The target was cytochrome b-c1 complex subunit 7 from Rhabditida: MASQAASKAISFAYNGTIASTLRKFAWTNLWGGREYGLQFHDTYFEPAPEVTEALRRLNLKEPHLFDQRKIRLSRAHTLALHGEKLPKAEWTQWDQESWYLKPYLDEIEAEKKARAESSGLIPPYEMKQH

The starting design was a 69-residue minibinder: SNYSDEEALAILWELTLQMKSAIENGDERTARRVIRIAERIARRYEGVGPPAEDFLHIYRMYFIKRFLQ

A model of the two together, with the target as the first chain:
Amino acid sequence: MASQAASKAISFAYNGTIASTLRKFAWTNLWGGREYGLQFHDTYFEPAPEVTEALRRLNLKEPHLFDQRKIRLSRAHTLALHGEKLPKAEWTQWDQESWYLKPYLDEIEAEKKARAESSGLIPPYEMKQH
Amino acid sequence: SNYSDEEALAILWELTLQMKSAIENGDERTARRVIRIAERIARRYEGVGPPAEDFLHIYRMYFIKRFLQ
């Protein structure tokens, strides 16, 4: 009964709605960018080839979003230098999150899969998969 | 994929605990291992792929801040 109920809850958690809840939990509690007014993708590691290319595409197709990103990062940098955070009322809220790099990251991943129909996004410090 | 939805989520929770411990203790080797495992999950587990990508990014941020700053 308890084991079955726990298994059912875990299965339900994996079926999309709960995956969204897990994303919100990580975003809200683990990420740490809210207090600087950031969007999640502002904090992606830029030297990673996939992120560099995504930002290049963003600047070409949506330069206003690229410029807004620059402004957010500049403000966050100033706050961090002074050991400060925004007032809590100004922290980024979940419904303000835009996921603005997702279309470009998805394009890049699809292109990578097409080429490697035949063989990783990996972090920059682990660029090779071997 | 090689993982059920339930297995992937359980592994991500365990990885979060291991990453927090690794950051706390300055254990770069374990932190690198956590990232490698998260990368595997993100590539192979379509049911929770987006959550795995978010956790992977957070682990990379923790790693960079702790070991590359």

The site was largely helical. In the starting model, binder helix 3 laid Phe55, Ile58 and Met61 across a hydrophobic patch that included target Ala26, Leu30, Trp31 and Phe40. Beside them, binder His57 hydrogen-bonded to target Thr43, and binder Asp54 formed a salt bridge with target Arg23. Binder helix 1 met the target around Ala13, Tyr14 and Leu22. All structures and binding outcomes described here were computed, and none was measured. Each mutant was compared with the parent sequence, meaning the best design at that point.

## Mutant 1: Y45H

For predicted binding, Y45H was detrimental. Binder Tyr45 sat in a loop with no lasting target contact, yet the histidine mutant could not be placed reliably on the target. The contacts did not explain the loss, and the parent sequence was kept.

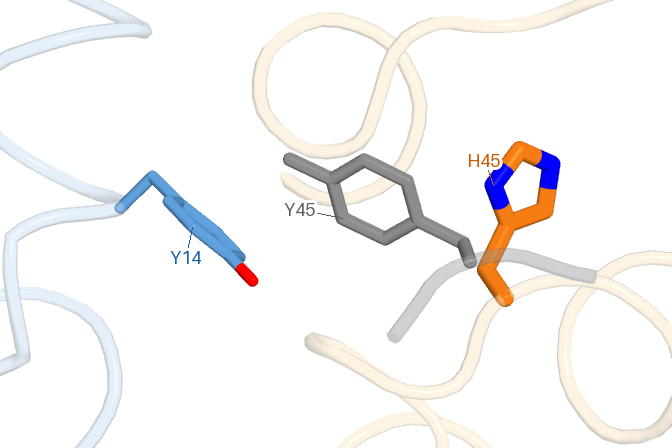
Y45H is shown with target Tyr14, with the old side chain in gray, the new one in orange and the target residue in blue. Each close-up shows one of several predicted models, with close polar atoms joined by dashes; the text follows the consensus of the predictions, so the two can differ.

## Mutant 2: P50Y+F63M

The P50Y+F63M mutant was expected to bind far less tightly than the parent sequence and was dropped. In binder helix 3, Pro50 had only grazed target Arg23, and Phe63 had no consistent partner. The mutant's binding mode was uncertain. A bulky tyrosine may have crowded the interface edge, or methionine may have altered the binder's own packing.

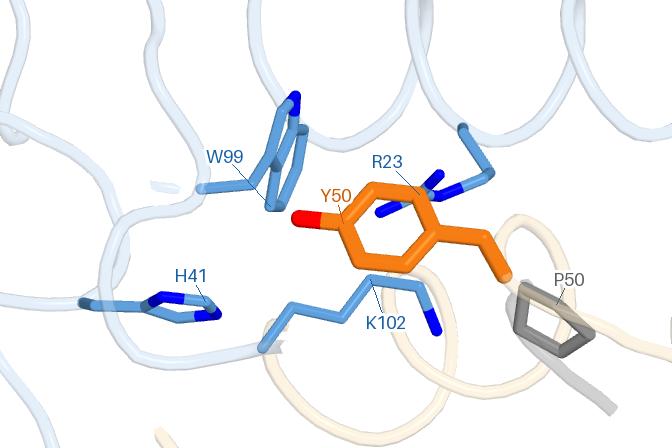
P50Y is overlaid on the parent pose, with target Arg23, His41, Trp99 and Lys102.

## Mutant 3: E6Q+L9F+E39D

Modelled binding fell sharply after E6Q+L9F+E39D, so the parent sequence stood. In binder helix 1, Glu6 had rested against target Tyr14, and Leu9 against target Ala13 and Leu22. Binder Glu39, in helix 2, had no regular contact. No dependable complex emerged. Phenylalanine may have been too large for the leucine's space, but its effect was inseparable from the other two.

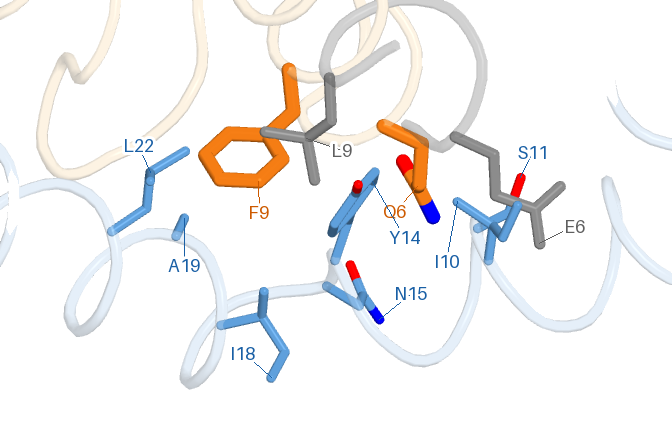
L9F and E6Q are shown with target Ser11, Tyr14, Ile18 and Leu22.

## Mutant 4: L9V+K65R

The predicted interface of L9V+K65R was better, and this mutant became the parent sequence. The binder shifted, and its smaller Val9 kept target Leu22 while exchanging target Ala13 for Ala9 and Ile18. Binder Asp5 and Pro51 gained contacts with target Ile18 and Leu22, respectively, while binder Asp54 lost its packing against target Arg23. Neither lysine nor arginine at position 65 in helix 3 engaged the target steadily. The repacking may have helped, but neither substitution was tested alone.

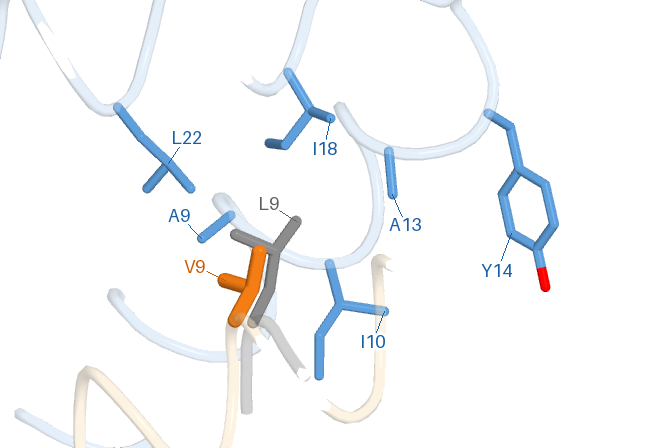
L9V is shown with target Ala9, Ala13, Ile18 and Leu22.

## Mutant 5: V9L+P50E+F55L

Swapping in V9L+P50E+F55L gave a stronger predicted binder, and all three substitutions were carried forward. The pose moved again, placing the restored Leu9 against target Asn15 and Ala19. Binder Glu50 formed a salt bridge with target Lys102, where proline had leaned on target Arg23. Binder Leu55 met target Leu22, whereas phenylalanine had covered Ala26 and Leu30.

Binder Trp13 and Thr16 also reached target Leu22, and Thr16 touched target Phe25. Binder Asp5, Glu6 and Pro51 lost their respective contacts with target Ile18, Ile10 and Leu22. The new charge pair and the packing around Leu22 plausibly outweighed these losses, although no single substitution could be credited.

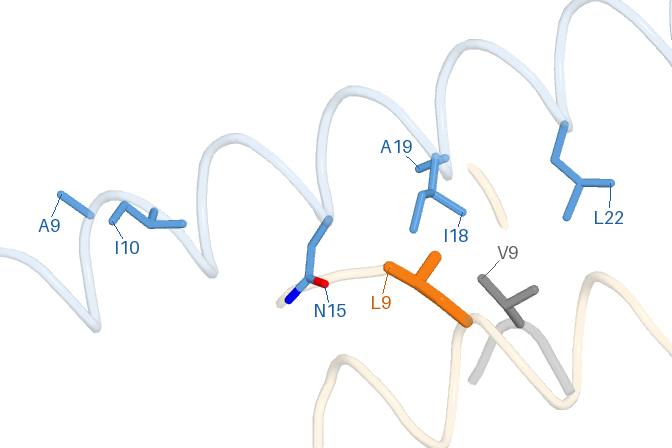
V9L is shown with target Ala9, Asn15, Ile18, Ala19 and Leu22.

## Mutant 6: E6Y+L9K+H57Q

In terms of computed binding, E6Y+L9K+H57Q was highly detrimental and was not retained. Binder Glu6 had hydrogen-bonded to target Ser11, and Leu9 had lain against target Asn15 and Ala19. Binder His57 had nestled among target Phe40, Thr43 and Tyr44, with a hydrogen bond to Thr43. The mutant had no well-defined placement, perhaps because it disturbed both hydrogen bonds and put a charge at a packing position.

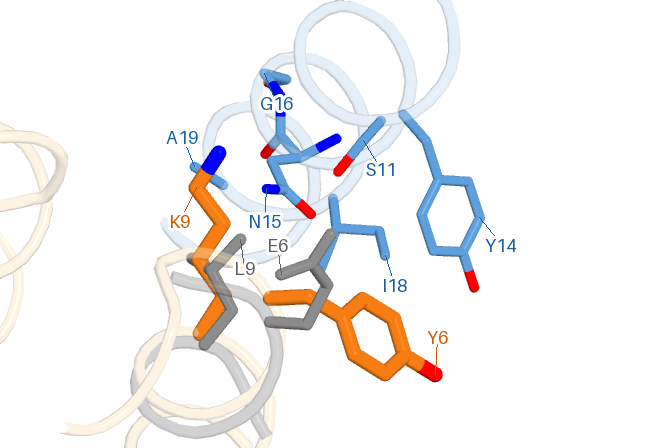
L9K and E6Y are overlaid on the parent pose, with target Ser11, Tyr14, Asn15 and Ala19.

## Mutant 7: D5Y+I58V+R65A

The D5Y+I58V+R65A mutant was predicted to bind much more weakly and was set aside. Binder Asp5 had merely brushed target Asn15, but Ile58 had fitted against target Ala26, Trp27, Leu30, Trp31 and Phe40. In the current parent pose, binder Arg65 hydrogen-bonded to the backbone of target Leu30 and Trp31. Valine probably underfilled the hydrophobic patch, and alanine could not supply those bonds, though no reliable complex was available to confirm this.

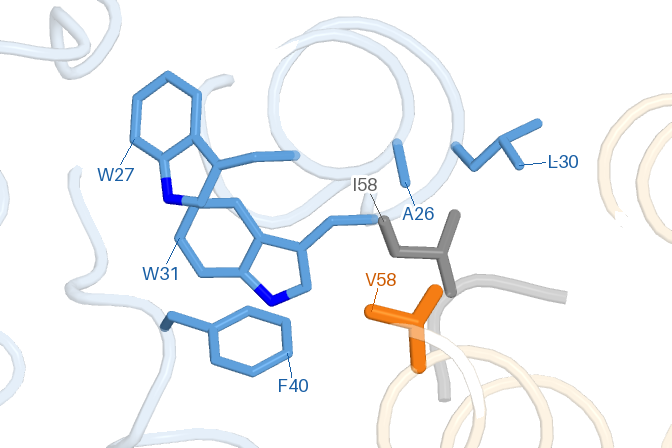
I58V is shown with target Ala26, Trp27, Leu30, Trp31 and Phe40.

## Mutant 8: K20W

According to the model, binding dropped steeply after K20W, and lysine was kept. Lys20, in binder helix 1, had lain against target Leu30. Tryptophan preserved that contact and added target Phe25, so the contacts alone did not account for the result. The rigid ring may have been harder to accommodate than a flexible, charged chain.

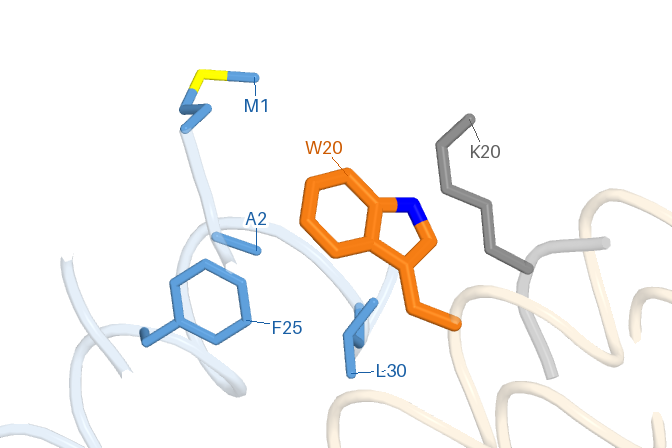
K20W is shown with target Met1, Ala2, Phe25 and Leu30.

## Mutant 9: E6Q+R65A

The interface computed for E6Q+R65A was far worse than that of the parent sequence, which remained in place. Binder Glu6 had bonded to target Ser11, and Arg65 to the target backbone at Leu30 and Trp31. The mutant's position was unresolved. Glutamine can still form hydrogen bonds, which made alanine the more obvious suspect, but the pair did not separate their effects.

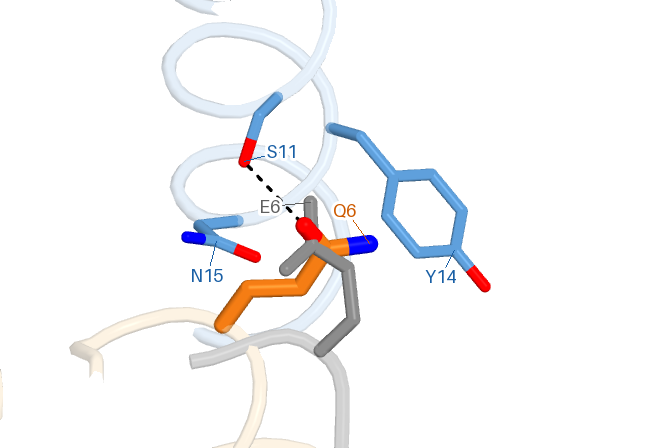
E6Q is shown with target Ser11, Tyr14 and Asn15.

## Mutant 10: H57R

Introducing H57R left a much weaker predicted binder, so histidine stayed. Binder His57 had combined a hydrogen bond to target Thr43 with packing against the aromatic Phe40 and Tyr44. With arginine, the model found no convincing arrangement. This part of the target apparently suited a compact polar ring better than a long cation.

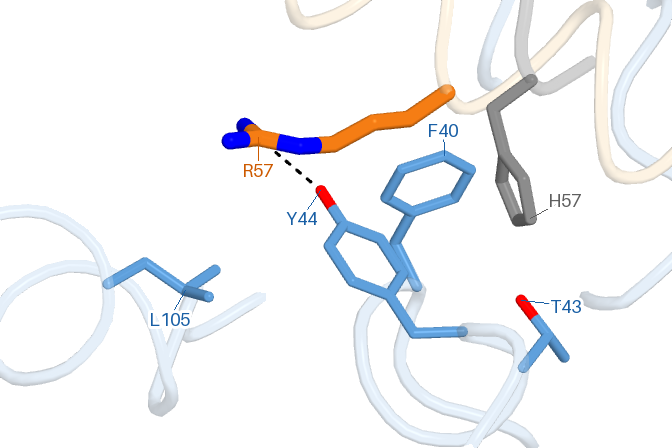
H57R is shown with target Phe40, Thr43, Tyr44 and Leu105.

## Mutant 11: L55W+H57L+M61N

For modelled binding, L55W+H57L+M61N was severely detrimental and was discarded. These helix 3 positions had all touched the target: Leu55 at Leu22, His57 around Thr43, and Met61 at Trp31 and Thr43. The mutant yielded no trustworthy structure of the complex. Crowding by tryptophan, loss of the histidine hydrogen bond and poorer hydrophobic cover from asparagine could each have contributed.

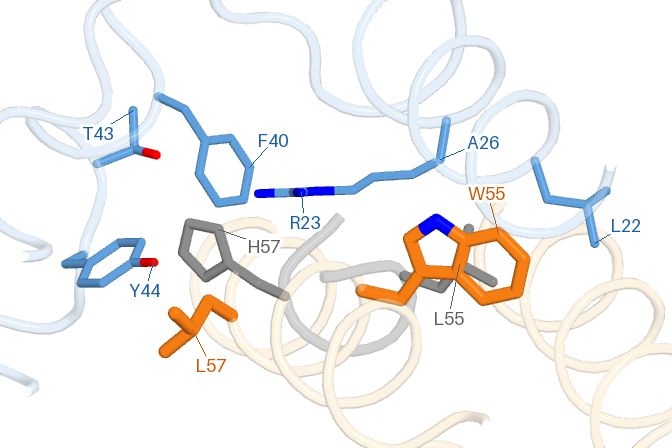
H57L and L55W are shown with target Leu22, Ala26, Phe40, Thr43 and Tyr44.

## Mutant 12: R65L

The R65L mutant was expected to bind far less tightly and was not adopted. A leucine side chain could not donate the hydrogen bonds that binder Arg65 had made to the backbone of target Leu30 and Trp31, and the binding mode became uncertain. This single substitution suggested that those bonds mattered in the parent pose.

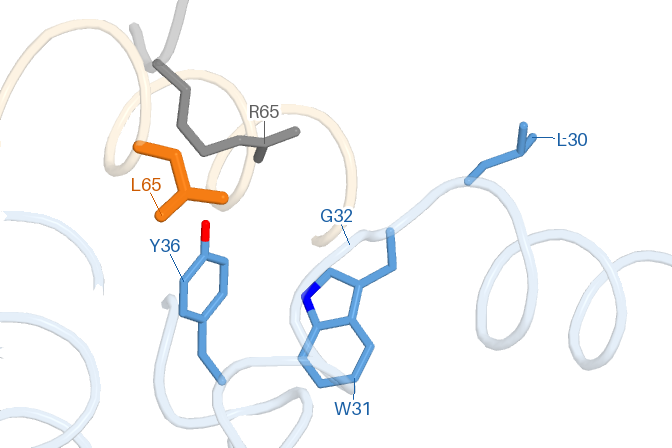
R65L is shown with target Leu30, Trp31, Gly32 and Tyr36.

## Mutant 13: D5S+E6L+L12W

Computed binding declined greatly after D5S+E6L+L12W, leaving the parent sequence unchanged. In binder helix 1, Asp5 and Leu12 had only skimmed target Asn15 and Leu22, respectively, while Glu6 had bonded to target Ser11. The mutant could not be positioned with confidence. Loss of that bond and added bulk at position 12 were both possible causes.

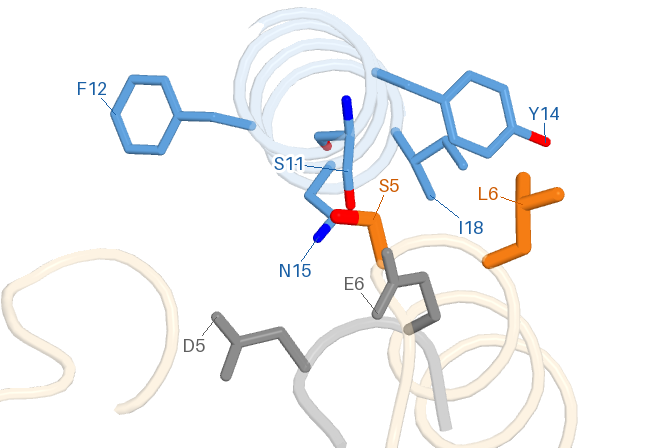
E6L and D5S are overlaid on the parent pose, with target Ser11, Tyr14, Asn15 and Ile18.

## Mutant 14: L55Y+H57N

The modelled interface of L55Y+H57N was much poorer, and neither substitution was kept. No clear bound arrangement emerged. Tyrosine may have fitted poorly where binder Leu55 had met target Leu22. Asparagine was polar but lacked the ring that binder His57 had set against target Phe40 and Tyr44.

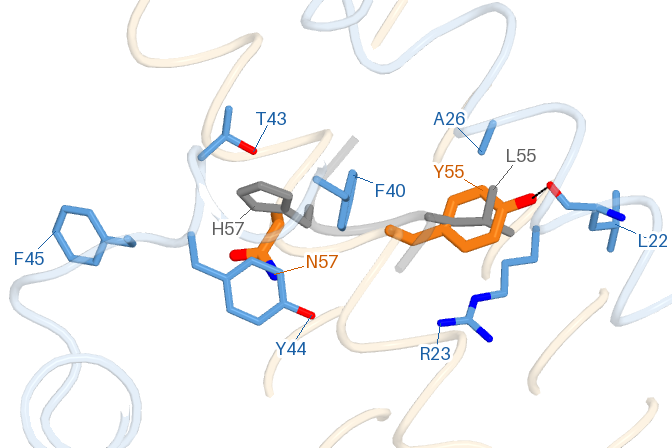
H57N and L55Y are shown with target Leu22, Ala26, Phe40, Thr43 and Tyr44.

## Mutant 15: R65K

Swapping in R65K produced a far weaker predicted binder, so arginine was retained. Binder Lys65 gave up the backbone bonds to target Leu30 and Trp31, pairing instead with target Glu35 and approaching the like-charged target Lys85. Positive charge alone therefore seemed insufficient. Together with R65L, this pointed to a need for arginine's guanidinium group, which can donate several hydrogen bonds at once.

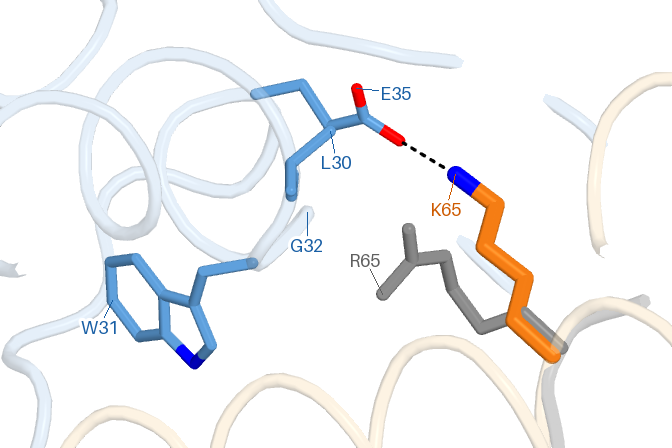
R65K is shown with target Leu30, Trp31, Gly32 and Glu35.

## Mutant 16: G49R

For predicted binding, G49R was highly beneficial, and it was carried forward. Gly49, in binder helix 3, had made no sustained target contact, whereas arginine formed a salt bridge with target Glu109. Binder Pro51 gained packing against target Arg23 as binder Asp54 lost it. The new charge pair apparently outweighed the nearby positive charge of target Lys113, and replacing glycine may also have steadied the helix.

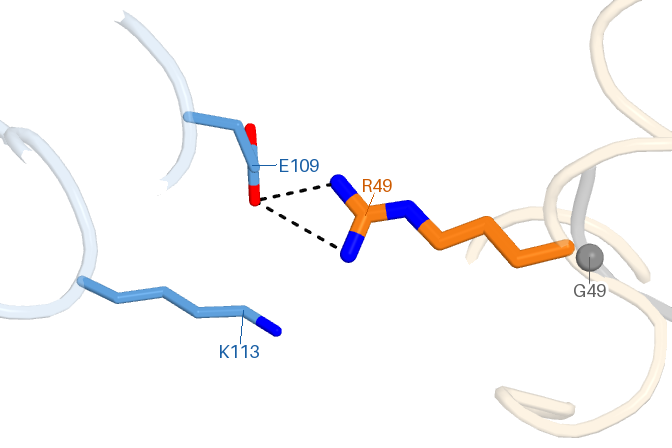
G49R is shown with target Glu109 and Lys113.

## Final design and site preferences

The best design overall was mutant 16: SNYSDEEALAILWELTLQMKSAIENGDERTARRVIRIAERIARRYEGVREPAEDLLHIYRMYFIRRFLQ

It differed from the start by G49R+P50E+F55L+K65R, ranked far higher in predicted binding and had a confidently modelled interface.

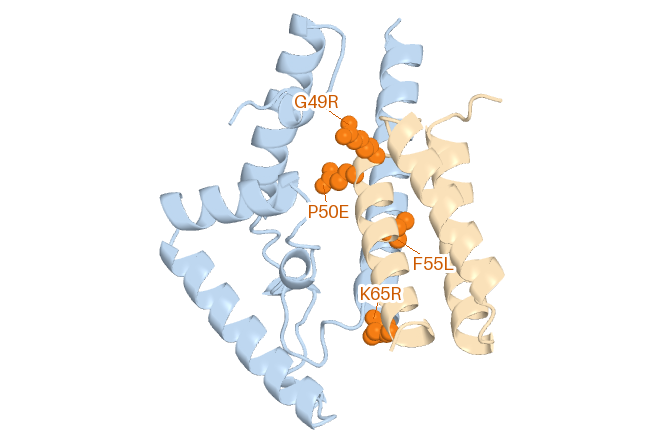
The final complex is shown with the target in pale blue, the binder in pale orange and the side chains that differ from the start as orange spheres.

The predictions favored a hydrophobic center on binder helix 3, with Ile58, Met61 and Tyr62 over the target patch around Leu30 and Trp31, and Leu55 against target Leu22. Helix 1 extended this surface through an aliphatic residue at position 9, along with Trp13, Thr16 and Lys20. Single substitutions supported two specific polar side chains: histidine at 57, beside target Thr43, and arginine at 65, against the target backbone.

At the edge, the predictions favored complementary charges. Binder Glu46, Arg49, Glu50 and Asp54 paired with target Lys113, Glu109, Lys102 and Arg23, respectively, although only Arg49 was tested alone. They disfavored replacing His57 or Arg65, and placing tryptophan at 20 or histidine at 45. On the weaker evidence of combined substitutions, they also argued against replacing Glu6, shortening Ile58, or putting large aromatic side chains at binder positions 9, 50 and 55.